The target is LptC, the periplasmic protein of the LPS export ABC transporter, from Spirochaetales: MRTELILKKGFFSGLAILPFLFVSCSLDYGTQNEQQKRILPEMILSDVNFARIEKFEETATLQAATLEIFKEDDTIYGNDVSFKSYDNKKVTATGSSEFIKIDNRTSTYQLLGKTNINSIKNGITINSENLKWNDKTSQLTSDDTSVVTIHKLPDAKNNSSLTVTGSGFAFSALSLNYVFNGKVNATIETKN

The starting design is a 63-residue minibinder: MIARLPDDGARLLVRIVLEDGTEYRIEIAEVEILVDDDEDAVDVFADWYRRQFGPTELEIRRA

Predicted structure:
């Protein structure tokens, strides 16, 4: 029996904010110019504010100081990125990273440098230096050397916080399962 | 050649509407575009948006 129960889709709705850059179906066929054009972006966007609207409501926003767009490998590099997701006009998730790499050919978002993701809906924060979202598989991963910290905040029913730190992080939004393939440390703190 | 949009200090506003009714609104302070001698900067930007969002309604204006 697969765990196709959909109860936790909201936890990663904020992480799905970036797929609005993937709504494009265009592909650049036959381009094997691996490095000839990657030095020169075709365009640079400065001070970008992006909003997705569904059924007359904002569902996501993204801000970036710069976006560099490379035609030959269909890649976007962003600097000083922040994003939010909304449901019923309420913020459900926020996030930021120093750098983002969007690879349209693989439908992946790589968050690099100081990275924070806050699921307000679920009271969970994620901090790392390297996280990768794959929109086709609905998986969030880190590489084997990057440390990921997950912090579960206290709520009205539970006056304890949980902090889990590890490497080789992998999360599936379909199954809602986590794993750390490296060492894992967990800490529980109770507020008085 | 590097062209700049907009060239008058205004912000560039882009509105994109997909076939399923999803709408994107993009506000940009400046776009720097690498153009060849016979290219129009607006056409290069429009080509990029079509690669990202497909054949959709597009409105570009200055604010």
């Amino acid at each position: 029996m697969r765990t196709e129960l959909i109860l936790k889709k909201g936890f990663f709705s904020g992480l799905a904010i970036l797929p609005f850059l993937f709504v494009s179906c265009s592909l650049d066929y036959g381009t094997q110019n691996e490095q000839q054009k990657r030095i020169l972006p075709e365009m640079i966007l400065s001070d970008v504010n992006f909003a997705r609207i569904e059924k007359f409501e904002e569902t996501a926003t993204l801000q970036a100081a710069t976006l560099e767009i490379f035609k030959e490998d269909d890649t976007i590099y962003g600097n000083d990125v922040s994003f939010k997701s909304y449901d019923n006009k309420k913020v459900t998730a926020t996030g930021s990273s120093e750098f983002i790499k969007i690879d349209n050919r693989t439908s992946t978002y790589q968050l690099l440098g100081k990275t924070n993701i806050n699921s307000i809906k679920n009271g969970i924060t994620i901090n790392s230096e390297n996280l990768k979202w794959n929109d086709k598989t609905s998986q969030l991963t880190s590489d084997d050397t990057s440390v990921v910290t997950i912090h579960k905040l206290p709520d009205a029913k539970n006056n304890s916080s949980l902090t889990v730190t590890g490497s080789g992080f992998a999360f599936s939004a379909l199954s809602l399962n986590y794993v750390f393939n490296g060492k894992v440390n967990a800490t529980i703190e109770t507020k008085n | 050649m590097i062209a700049r949009l907009p060239d008058d200090g205004a912000r560039l506003l882009v509105r994109i509407v997909l076939e399923d009714g999803t709408e994107y609104r993009i506000e940009i302070a400046e776009v720097e575009i690498l153009v060849d001698d016979d290219e129009d900067a607006v056409d290069v930007f429009a080509d990029w948006y079509r690669r990202q969002f497909g054949p959709t309604e597009l409105e570009i204006r200055r604010a």

The site is the exposed edge of a target β-strand, running from E42 to I53. The binder's third strand pairs with it through backbone hydrogen bonds, while binder Y24, I26, I28 and V31 cover hydrophobic target residues including M43, L45 and F50. The binder's helix rests against target M43 and I69 and reaches the target loop around S24. All structures and effects on binding described here are judgments from computer prediction, not measurements.

## Mutant 1

A29G and E30K alter the middle of the pairing strand. Both original residues make backbone hydrogen bonds with target S46, and A29 also bonds to and rests against target D47. Computed binding goes up, and both mutations are kept. The backbone bonds persist, K30 lies against target S46, and binder D47 gains a salt bridge to target K71. These additions may explain the gain, though neither mutation can be credited alone.

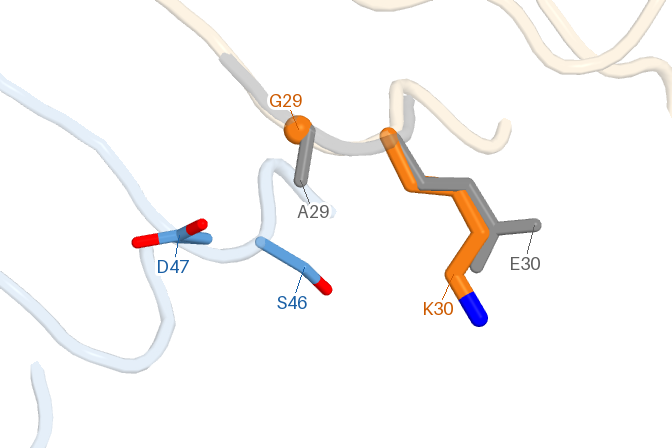
A29G and E30K, with old side chains in gray, new ones in orange, and target S46 and D47 in blue. Only one of the repeated predictions is pictured each time, with dashes for its possible hydrogen bonds; the text follows the consensus of the predictions, so the two can differ.

## Mutant 2

R11L, R25Y and L34V replace a salt bridge partner of target D47, a side chain lying on target I53, and a leucine touching target L40 and E42. The combination is expected to reduce affinity. Y25 preserves the arginine's contacts, but L11 loses the salt bridge and V34 retains only backbone pairing. Either loss could be responsible.

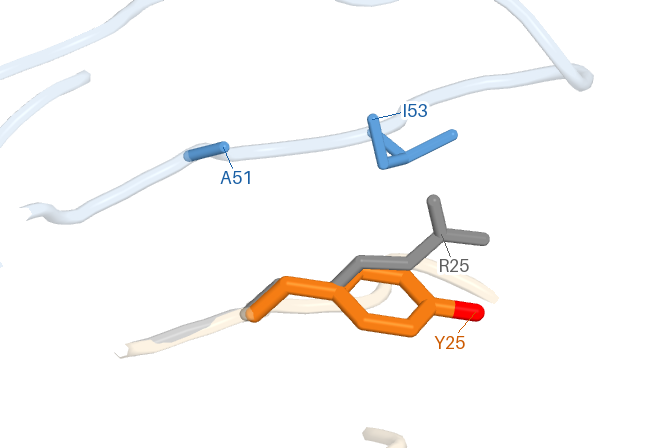
R25Y beside target A51 and I53.

## Mutant 3

R25N and E32P change residues whose backbones pair with target A51 and I44, respectively. Computed binding falls sharply, and the binder can no longer be placed reliably on the target. Proline is the likelier cause, since it lacks the amide hydrogen used in strand pairing.

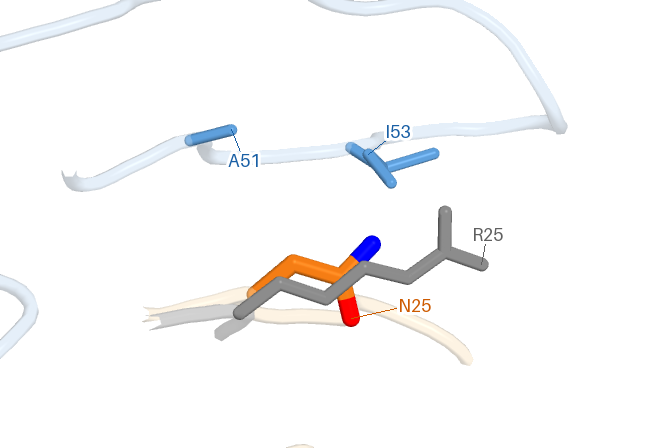
R25N with target A51 and I53.

## Mutant 4

E23V changes a residue that pairs with and leans on target I53, while F53L changes a binder helix residue with no stable target contact. Predicted affinity drops. V23 keeps the glutamate's contacts, so the cause may be indirect: binder L34 leaves target L40, and the salt bridge to target K71 disappears.

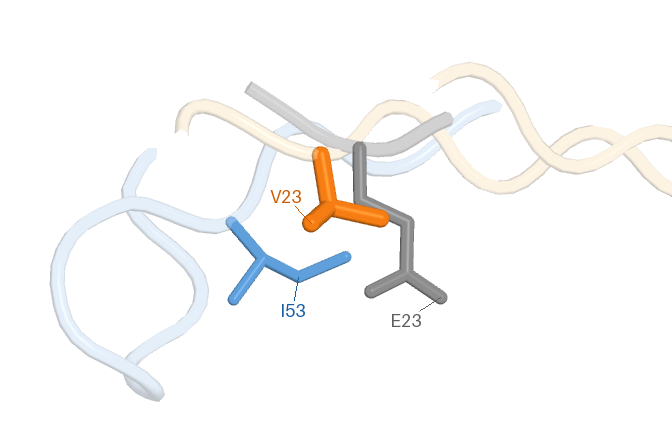
E23V next to target I53.

## Mutant 5

This mutant combines R25K, V44L and D47N. Binder R25 meets target A51 and I53, binder V44 grazes target E42 and M43, and binder D47 bridges to target K71 near the like-charged E42. Computed binding goes down. K25 holds the same contacts, but N47 loses the bridge and the binder shifts. The shift may matter, as it also costs packing against target E42 and K71.

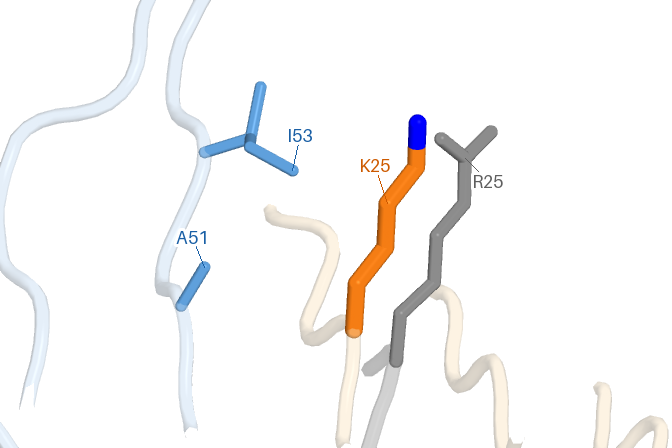
R25K alongside target A51 and I53.

## Mutant 6

L18T and R50Y lie at the margins: in the best design so far, L18 has no lasting target contact and R50 only brushes target C25. Predicted affinity is essentially unchanged, and neither mutation is kept. Although the binder moves, neither new side chain engages the target, suggesting that these positions contribute little.

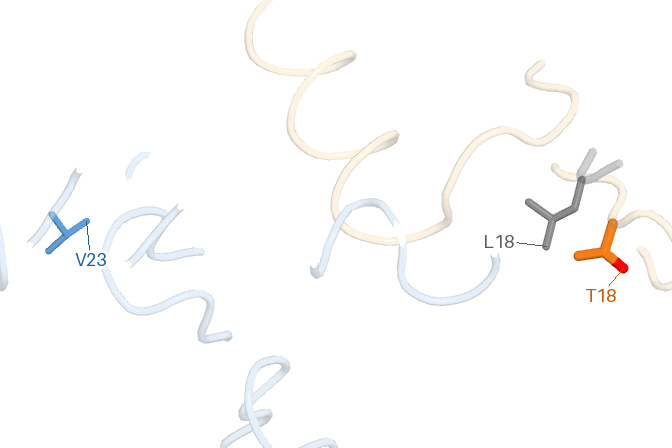
L18T near target V23.

## Mutant 7

R25M, K30H and L34R replace strand side chains that rest on target I53, on S46, and on L40 and E42, respectively. Computed binding stays about level, so the best design so far stands. Backbone pairing and most packing survive. New contacts from the binder's helix to target L21 may offset a lost salt bridge to target K71.

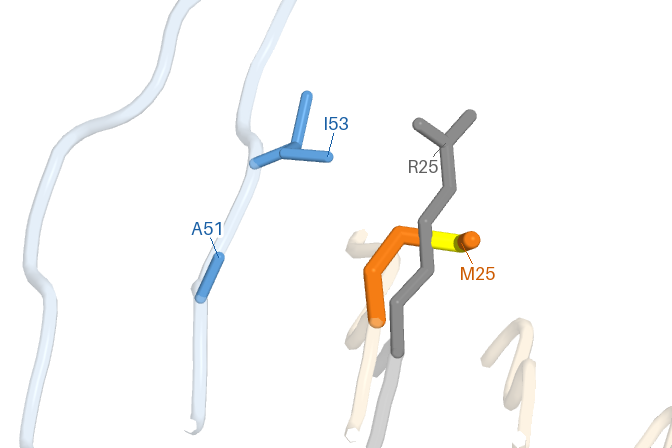
R25M with target A51 and I53.

## Mutant 8

I28Y enlarges a residue touching target L45, and V44L enlarges one that skims target E42 and M43. No appreciable change in affinity is expected, and the pair is set aside. Y28 reaches target V48 as well as L45, while L44 makes no stable contact. The extra packing may be balanced by lost polar contacts with target K71 and N104.

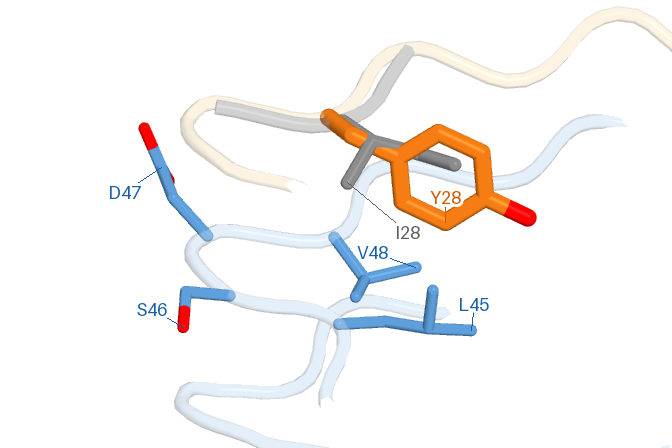
I28Y among target L45, S46, D47 and V48.

## Mutant 9

L34H replaces the leucine against target L40 and E42, and D47E lengthens the binder's partner for target K71. Together they are expected to reduce affinity. E47 keeps the salt bridge, whereas H34 retains only its backbone pairing, which points to lost leucine packing as a possible cause.

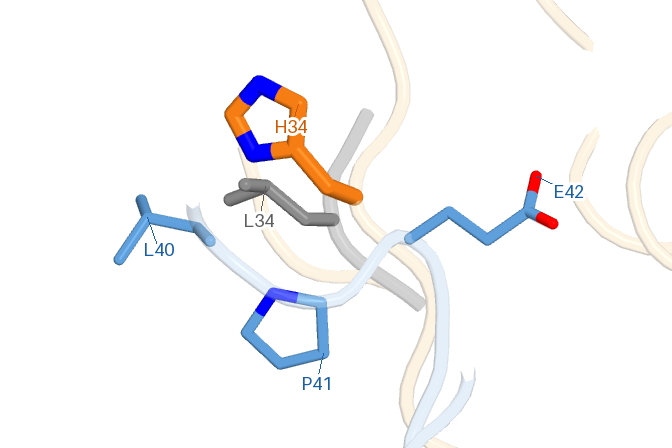
L34H beside target L40, P41 and E42.

## Mutant 10

R25P and E32G alter the residues paired with target A51 and I44. Computed binding goes down steeply. G32 still pairs, but P25 loses both target A51 and I53, and nearby binder T22 and E23 lose their packing. Proline probably loosens this end of the strand, and glycine's flexibility may add to the cost.

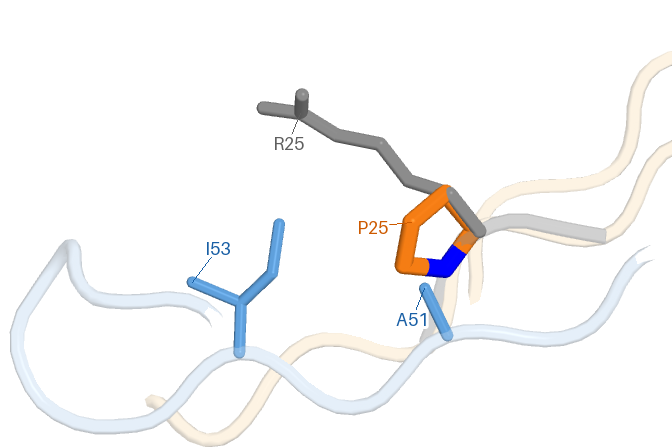
R25P with target A51 and I53.

## Mutant 11

E32F and I33S change neighbors: E32 pairs with target I44, and I33 sits against target M43. Predicted affinity declines. F32 adds packing on I44, but S33 gives up M43, and binder K30 and L34 lose their former side-chain contacts. Placing a small polar residue beside the methionine plausibly costs more than the aromatic ring provides.

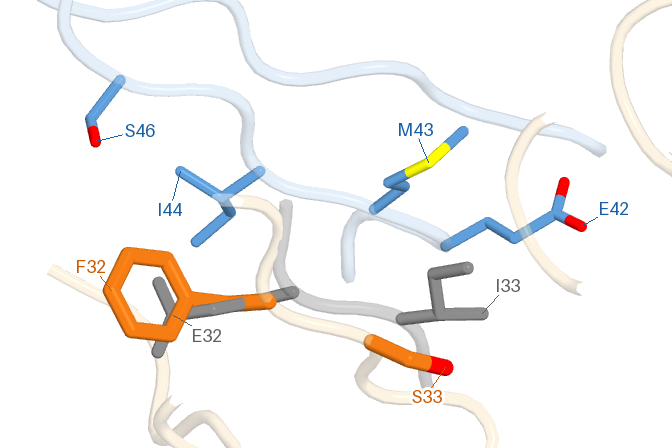
E32F and I33S opposite target E42, M43, I44 and S46.

## Mutant 12

E32R, I33V and Q52Y affect the backbone partner of target I44, a contact with target M43, and a hydrogen bond to target N104. Computed binding goes down. R32 stays paired, but V33 loses M43, and Y52 trades the hydrogen bond for glancing contacts with target V23, S24 and D74. A bulky ring may be a poor substitute for the glutamine amide, though its effect is not isolated.

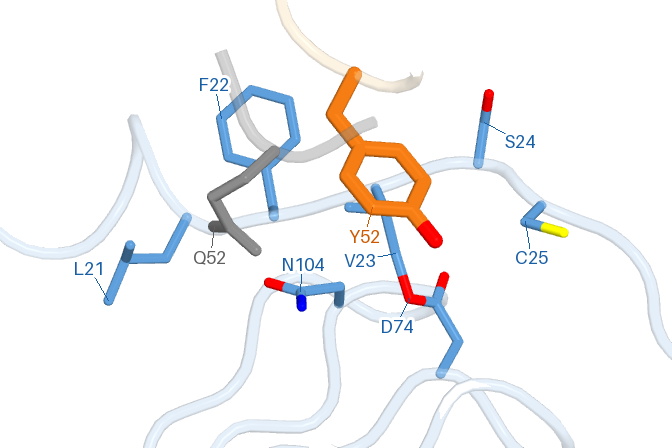
Q52Y with target L21 through C25, D74 and N104.

## Mutant 13

M1R, in the binder's first strand, accompanies A41P and Y49L in its helix. None of the original residues contacts the target consistently. The set is expected to enhance affinity, and all three mutations join the best design so far. The new residues make no stable target contacts either, and salt bridges to target K71 and E42 vanish, as does a like-charge approach to E42. The contacts do not explain the gain; an effect on the binder's own fold is possible.

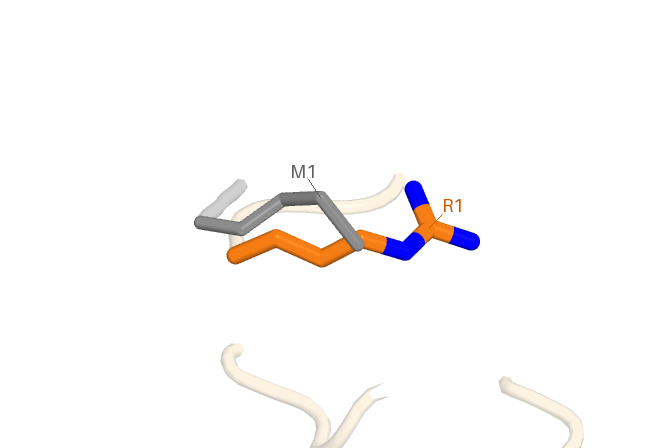
M1R, with no target residue near enough to be drawn.

## Mutant 14

E32Q and I33V are conservative changes to the residues meeting target I44 and M43. Computed binding holds steady, and they are not carried forward. Both contacts survive, suggesting that position 32 does not need its charge and that valine can serve at 33 when it still reaches the methionine.

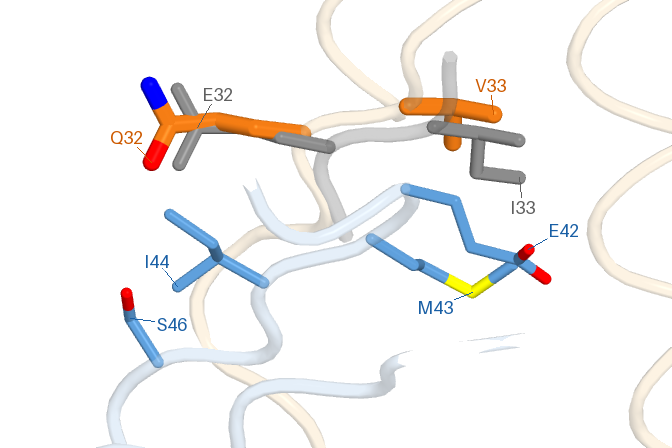
E32Q and I33V opposite target E42, M43, I44 and S46.

## Mutant 15

E27S, V31I and F53L come together. Binder E27 pairs with target N49, V31 touches target M43 and L45, and F53 now rests on target F50. The mutations are expected to reduce affinity. S27 remains paired, but I31 loses M43, and L53 contacts target F20 in place of F50. A poorer hydrophobic fit is a likely reason.

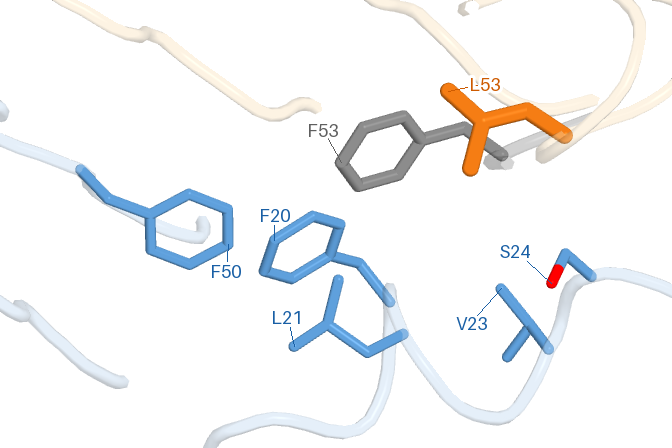
F53L with target F20, L21, V23, S24 and F50.

## Mutant 16

R11F replaces the arginine that forms a salt bridge and a hydrogen bond with target D47, and E23V changes the partner of target I53. Predicted affinity stays about the same, and neither is adopted. V23 keeps its contacts, F11 disengages, and binder R25 gains a salt bridge to target E58. Either the R11 bridge is dispensable or the new one compensates.

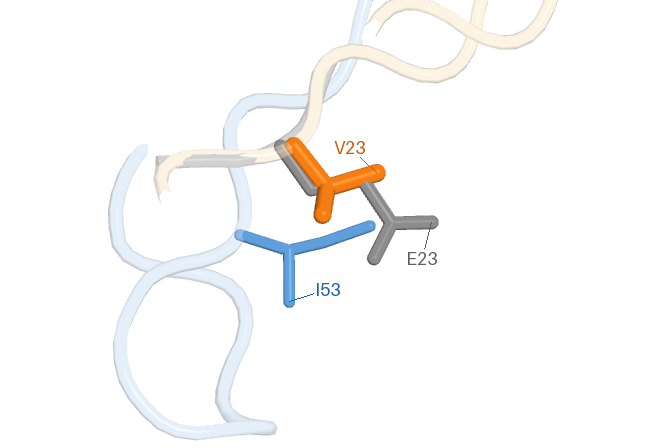
E23V beside target I53.

## The final design

The best design overall is mutant 13, carrying M1R, A29G, E30K, A41P and Y49L: RIARLPDDGARLLVRIVLEDGTEYRIEIGKVEILVDDDEDPVDVFADWLRRQFGPTELEIRRA

Its computed binding is far better than that of the starting design, and its interface is predicted with confidence.

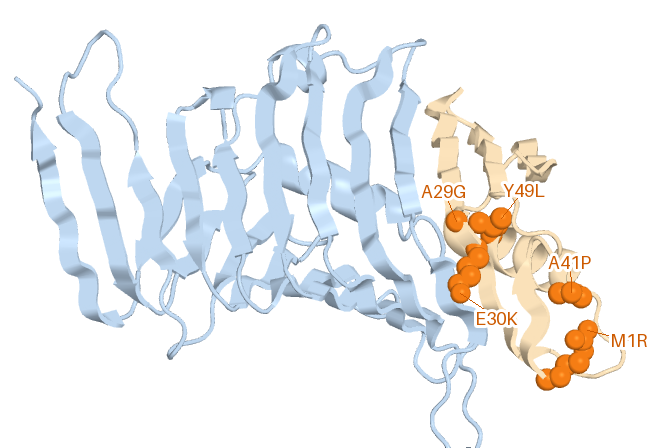
The whole final complex, with the target in pale blue, the binder in pale orange, and side chains that differ from the start as orange spheres.

The predictions favor, above all, an unbroken binder strand from position 23 to 34, paired with the target edge from I53 to E42. Both mutants with proline in this strand suffer large predicted losses, whereas proline is accommodated at helix position 41. Glycine at 29 and lysine at 30 are favored together, as are R1, P41 and L49 away from the interface. Binder positions 23, 25 and 32 keep their backbone pairing with varied side chains.

The modelled interface also favors closely fitted nonpolar surfaces: binder Y24, I26 and F53 on target F50, I28 and V31 on target L45, and V31, I33, F45 and W48 around target M43. A side chain with some reach, such as leucine or arginine, appears to suit binder position 34, and glutamine at 52 supplies the hydrogen bond to target N104. Individual salt bridges seem more negotiable. The changes to avoid, by these predictions, are those that interrupt strand pairing or strip packing from target M43 and F50.